# Editing a minibinder against a peptidase C39-like protein

The target is a peptidase C39-like domain-containing protein from Gammaproteobacteria, and the binder is an 83-residue helical minibinder.

Target sequence: MPLKQAGECTCWAAAAAMMLSAKYGVPYTELSAADAAGTSYVTRVNAKIPGEQCENQGLPGDEVDAFAKAIGLAVNPINNPTLARWRQMLSKGPVWAGIALQDGNTKWFAHIIVVTSMSNTDGVNPDVTYADPSDGSFHTIMFDRLETVIENVPELWDSKTKLPTQFLYWP

Starting binder: DDDDDDEYEFYMALIAFIFIMALEALSPDYDEYREELEELFEELEEAFEDGDHEEFEKVWKEFDQELAKLYREIRKEKKEKKQ

Computed backbone of the complex, before any changes:
Amino acid sequence: MPLKQAGECTCWAAAAAMMLSAKYGVPYTELSAADAAGTSYVTRVNAKIPGEQCENQGLPGDEVDAFAKAIGLAVNPINNPTLARWRQMLSKGPVWAGIALQDGNTKWFAHIIVVTSMSNTDGVNPDVTYADPSDGSFHTIMFDRLETVIENVPELWDSKTKLPTQFLYWP
Amino acid sequence: DDDDDDEYEFYMALIAFIFIMALEALSPDYDEYREELEELFEELEEAFEDGDHEEFEKVWKEFDQELAKLYREIRKEKKEKKQ
């Protein structure tokens, strides 16, 4: 069941809830998903946003690995997975995917979606279905459109040493 | 009508789903959690029917916190059974 994010910057908690719900077969909320990760994440999901910045409520990219470990998700180390790797991750359950979107040509913003399935085709551009915390709905797009929003993430990352982890899956 | 009404309808559906999927099959060991969650759901239903959004939000927070405690207790007991 897709889950709409409760806060402006809580897409990570809604995505985690959907990942946990699929794994354990019971519905998680943002709070119960954050609680499964630890007290600091409970504080974060309940934080108020000063102005329009997400610094206290959002999950920073450099904290994703620790968060994944806290709830038992595996990290995919490759930021541009092949179609075959996508199918391998999806065979284990839904896949948390970090994406970036641009508001016009001014600001990039980070977002997290949960990819649930990929159409069976021999081609290189299957349909991909994902749940989007921004509206609590399923969406279906072509794989090359998914790749576009995945490949935008470096525009947000100001460190030159390592890109943030974008993909979490059930091992 | 506006986004607030749609939001409360969503939470009512989510809670019903939680009862069906998570709470229906619970062991009697968790009866105190189930009873508290049932009481909170009744309060949520009343607030929803009355259009009392302030009360709804207050009681929803209590429900969500109690649910998180229940899930935590289930996790803790599973660890103890593996000893």

The site covers the target's N-terminal loop, M1 to A6, and a stretch of helix and loop from K23 to A36. Binder helices 1 and 3 face it. Every structure and outcome here comes from prediction rather than measurement.

All edits are to the binder, and each mutant is compared with the parent, meaning the best design so far.

## Mutant 1: L14→Q, M21→Q, K78→Y

In helix 1, L14 touches target M1 and M21 touches target P27; K78, in helix 3, has no steady partner. Computed binding goes up, and this becomes the parent.

The pose shifts. Q14 meets target L3 and hydrogen-bonds to the K4 backbone, Q21 stays on target P27, and Y78 reaches target K23 and Y24. Binder F10 and Y11 now touch target K4, with Y11 also bonding to the target's Q5 backbone. New hydrogen bonds and aromatic packing plausibly help, though no edit can take sole credit.

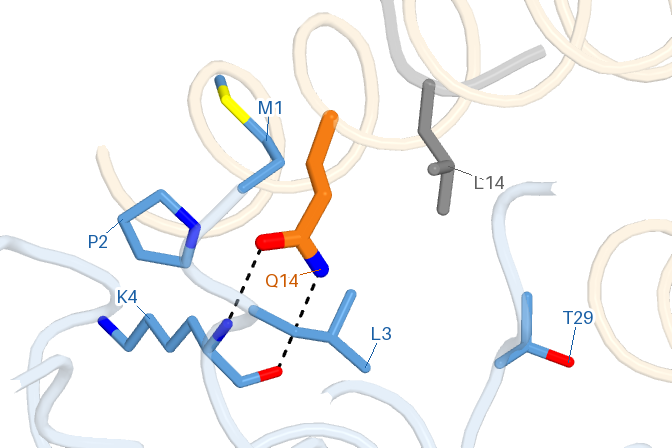
L14→Q near target M1 to K4, with the old side chain gray, the new one orange and target residues blue. Dashes in these pictures mark polar contacts in a single prediction; a bond that most other predictions lack is treated as absent in the text.

## Mutant 2: Q14→Y

Q14 lies against target L3 and bonds to the K4 backbone. With tyrosine, the modelled interaction gets much weaker. The ring still touches L3, but the hydrogen bond goes, and binder Y11 loses target K4 and Q5. Tyrosine probably cannot place its polar group where glutamine's amide sits.

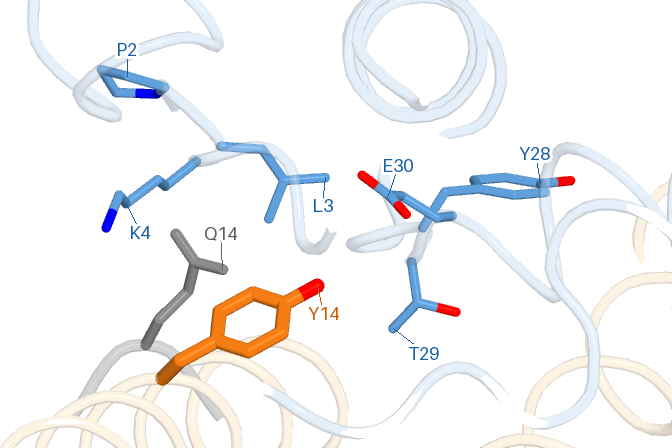
Q14→Y beside target P2, L3 and K4.

## Mutant 3: A22→L

A22, in helix 1, rests on target P27. Computed binding drops sharply. Leucine adds target V26, while binder Y11 leaves target K4 and moves its backbone bond from Q5 to A6. The larger side chain may fit this spot poorly despite touching more.

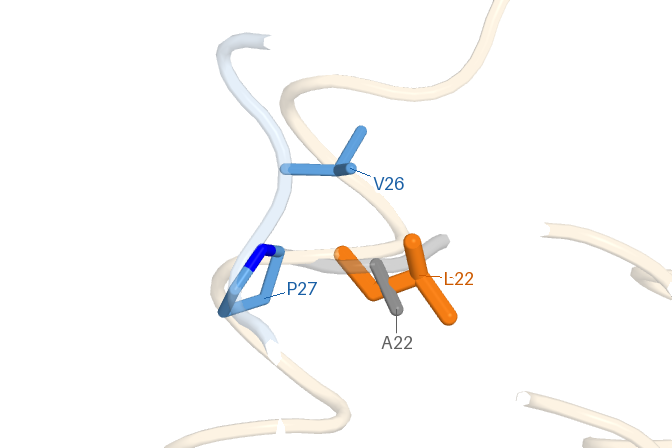
A22→L beside target V26 and P27.

## Mutant 4: L67→F

L67, in helix 3, only grazes target T29 and S32. The edit leaves the modelled interaction far weaker. The binder cannot be placed reliably, so new contacts are unknown; perhaps the ring needs more room than is available.

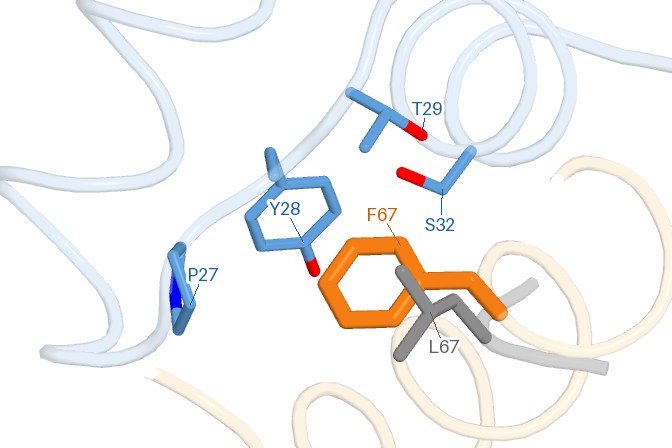
L67→F overlaid on the parent's pose, near target T29 and S32.

## Mutant 5: Y8→N, Y71→R, R75→F

Y8 brushes target I49. Y71 lies across target V26, P27, Y28 and S32, hydrogen-bonding to the P27 backbone. R75 touches target Y24 and A36, bonds to Y28 and forms a salt bridge with D35.

Computed binding goes down steeply, and no dependable pose emerges. Removing the ring at 71 or the charge at 75 could each be costly, but their effects cannot be separated.

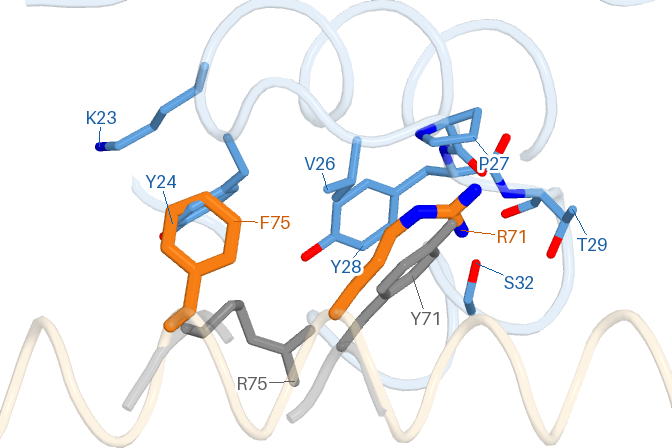
Y71→R and R75→F overlaid on the parent's pose, near target Y24, P27 and Y28.

## Mutant 6: E7→I, W60→I, Y71→F

E7 touches target P50, W60 touches target A6 and I49, and Y71 bonds to the target's P27 backbone. The result is a much weaker modelled interaction.

Neither isoleucine keeps a steady contact. F71 preserves the ring's packing but lacks the hydroxyl for the hydrogen bond, and binder Y11 trades target K4 and Q5 for A6. Any of these changes could contribute.

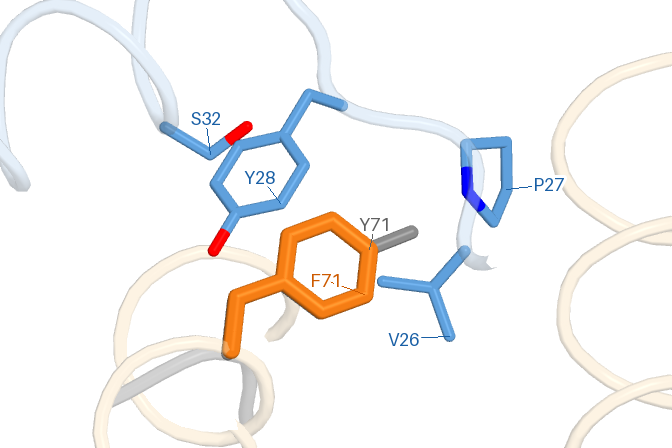
Y71→F among target V26, P27, Y28 and S32.

## Mutant 7: E7→D, Q14→N, K61→A

E7 contacts target P50, Q14 bonds to the target's K4 backbone, and K61 bonds to target N46. Computed binding falls a long way, leaving the pose uncertain. All three side chains get shorter, so they may no longer reach their partners.

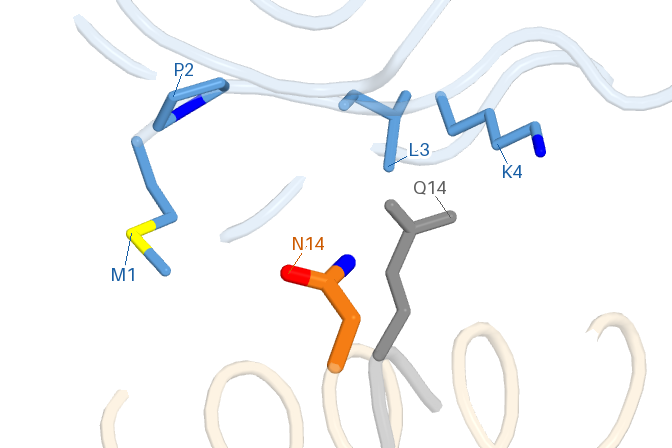
Q14→N overlaid on the parent's pose, near target L3 and K4.

## Mutant 8: F17→Q

F17, in helix 1, sits against target M1. The modelled interaction gets stronger, making this the new parent. Q17 touches the same methionine, so contacts do not explain the gain. A flexible polar side chain may suit a partly exposed spot beside the target's N-terminus.

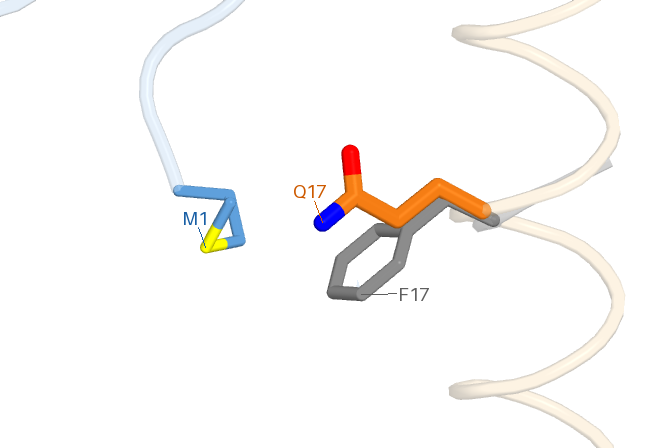
F17→Q beside target M1.

## Mutant 9: D64→R, L67→K, R72→M

Along helix 3, D64 hydrogen-bonds to target T29 and touches L31, L67 skims target P27, T29 and S32, and R72 pairs with target D35. Together the edits send computed binding far down, with no trustworthy pose. Methionine cannot form the salt bridge, and new positive charges at 64 and 67 may disturb the fit around T29.

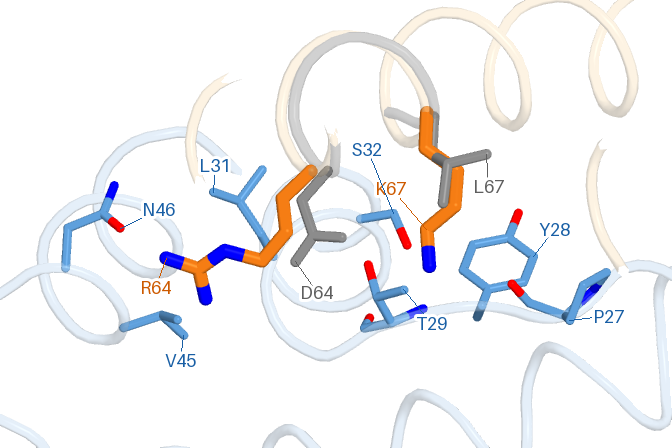
D64→R and L67→K overlaid on the parent's pose, near target T29, L31 and S32.

## Mutant 10: Y11→G, Q14→N, R75→V

Y11 and Q14 bond to the target backbone at Q5 and K4 respectively, while R75 engages target Y24, Y28 and A36. The modelled interaction weakens greatly, and the binder's placement is unresolved. Both ends of the interface probably suffer, and glycine may also destabilize helix 1.

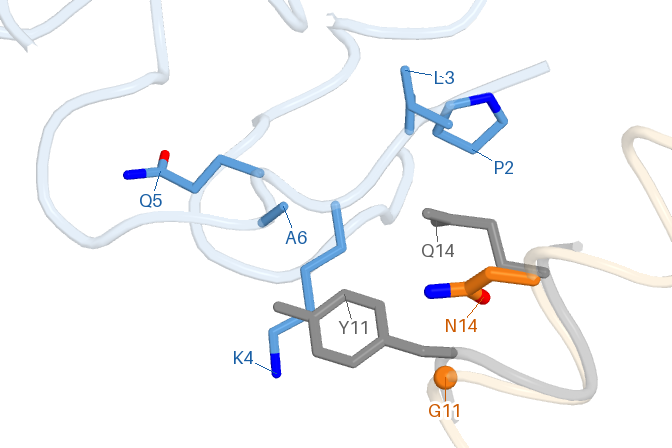
Q14→N and Y11→G overlaid on the parent's pose, along target P2 to A6.

## Mutant 11: D64→N, Y71→L, K82→N

D64 bonds to target T29, Y71 covers the target loop around P27, and K82 has no lasting contact. Computed binding ends up much lower, without a reliable pose. Leucine lacks tyrosine's ring and hydroxyl, but the lost charge at 64 could matter as well.

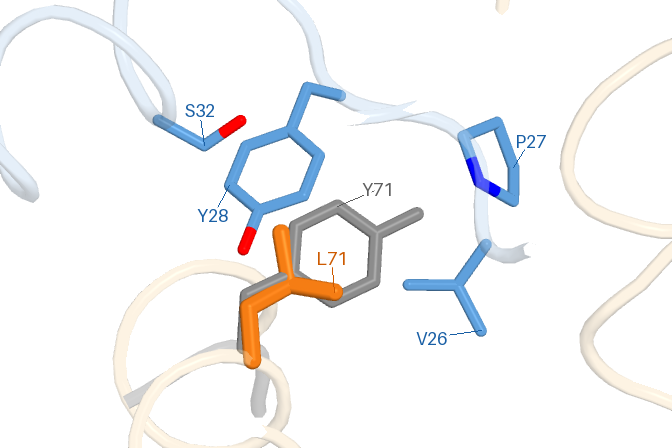
Y71→L among target V26, P27, Y28 and S32.

## Mutant 12: L67→E

L67 makes only glancing contact with target P27, T29 and S32. Glutamate makes the modelled interaction far weaker, and the pose is unclear. Given the similar result with phenylalanine, leucine's size and hydrophobicity may both matter, possibly for the binder's own packing.

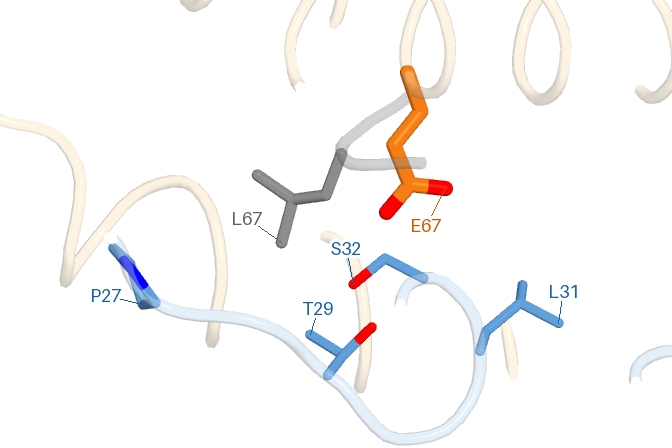
L67→E near target P27, T29, L31 and S32.

## Mutant 13: I18→V, D64→N, I74→V

I18 contacts target P27 and T29, D64 bonds to that same threonine, and I74 touches target V26. Computed binding goes down heavily, and no convincing pose remains. Each valine removes a carbon and might loosen the packing, but D64→N confounds that reading.

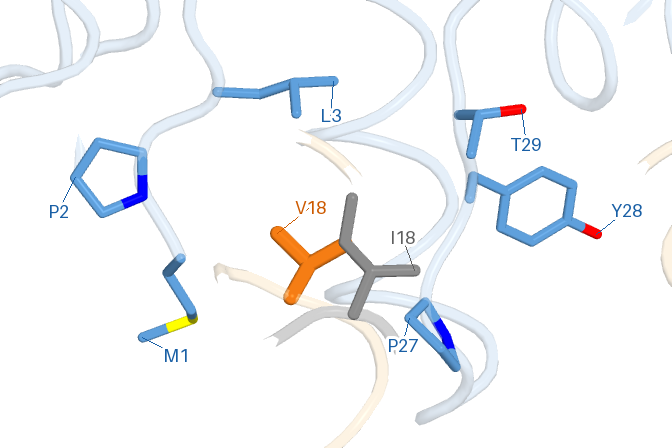
I18→V near target P27, Y28 and T29.

## Mutant 14: A22→L with Q17 in the parent

A22 still rests on target P27. Again the modelled interaction gets much weaker. Leucine adds target V26, binder E7 and Y11 gain target P50, and binder Y8 gains target I49. These gains do not explain the drop, but the results in both parents suggest that position 22 should stay small.

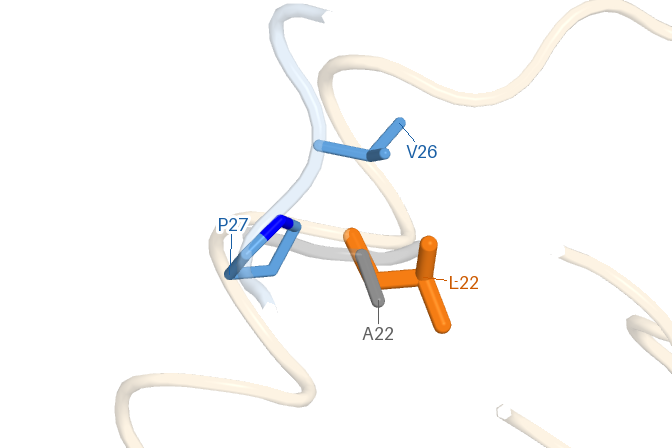
A22→L next to target V26 and P27.

## Mutant 15: D64→N

D64 touches target T29 and L31 and hydrogen-bonds to the threonine. This edit alone takes computed binding far down, with no well-defined pose. Asparagine is about the same size as aspartate, which points to the charged carboxylate, generally the stronger hydrogen-bond acceptor. The same edit could account for mutants 11 and 13, so those say little about their other edits.

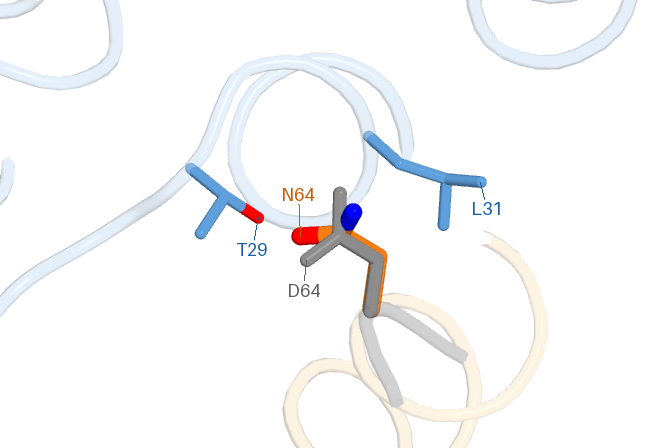
D64→N overlaid on the parent's pose, beside target T29 and L31.

## Mutant 16: F10→R

F10, in helix 1, leans on target K4. The modelled interaction comes out far weaker. Arginine still touches K4 but brings like charges together; binder Y11 loses target K4 and Q5, and binder W60 loses target A6. Repulsion likely loosens the hold on this loop.

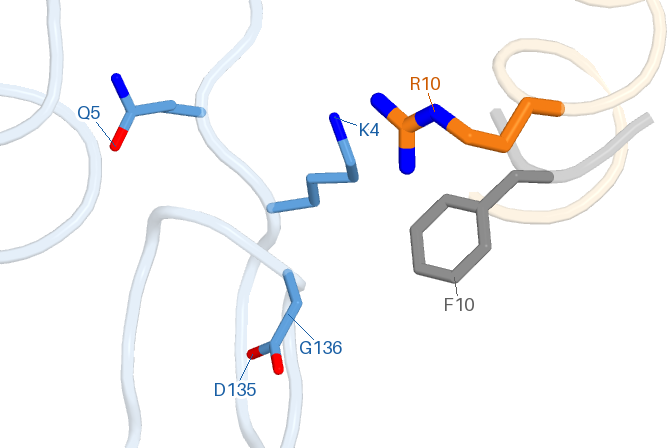
F10→R near target K4, Q5, D135 and G136.

## The best design: L14→Q, F17→Q, M21→Q, K78→Y

Mutant 8, which inherits the edits of mutant 1, is the best overall, with computed binding far above that of the start.

Final binder: DDDDDDEYEFYMAQIAQIFIQALEALSPDYDEYREELEELFEELEEAFEDGDHEEFEKVWKEFDQELAKLYREIRKEYKEKKQ

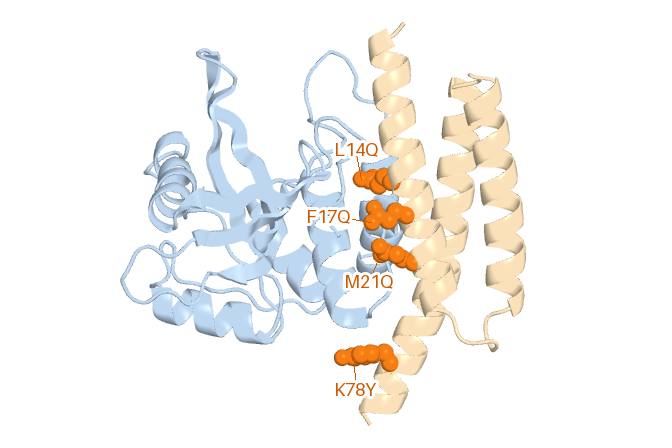
The final complex, with the target pale blue, the binder pale orange and side chains changed from the start as orange spheres.

## What this target wants

At the target's N-terminal loop, the predictions favor side chains that can hydrogen-bond to the backbone, as binder Y11 and Q14 do. They also favor glutamine over phenylalanine at 17, and an uncharged F10 beside target K4.

Around target P27 and T29, they favor a small residue at binder position 22, a carboxylate at 64 and leucine at 67. Binder Y71 supplies a ring and hydroxyl at target P27, R72 offers a positive charge to target D35, and R75 and Y78 cover the area around target Y24. Those four look worth keeping, although they are tested only in combined edits.

The predictions argue against a positive charge at binder position 10, tyrosine at 14, extra bulk at 22, a neutral amide at 64, and a ring or charge at 67.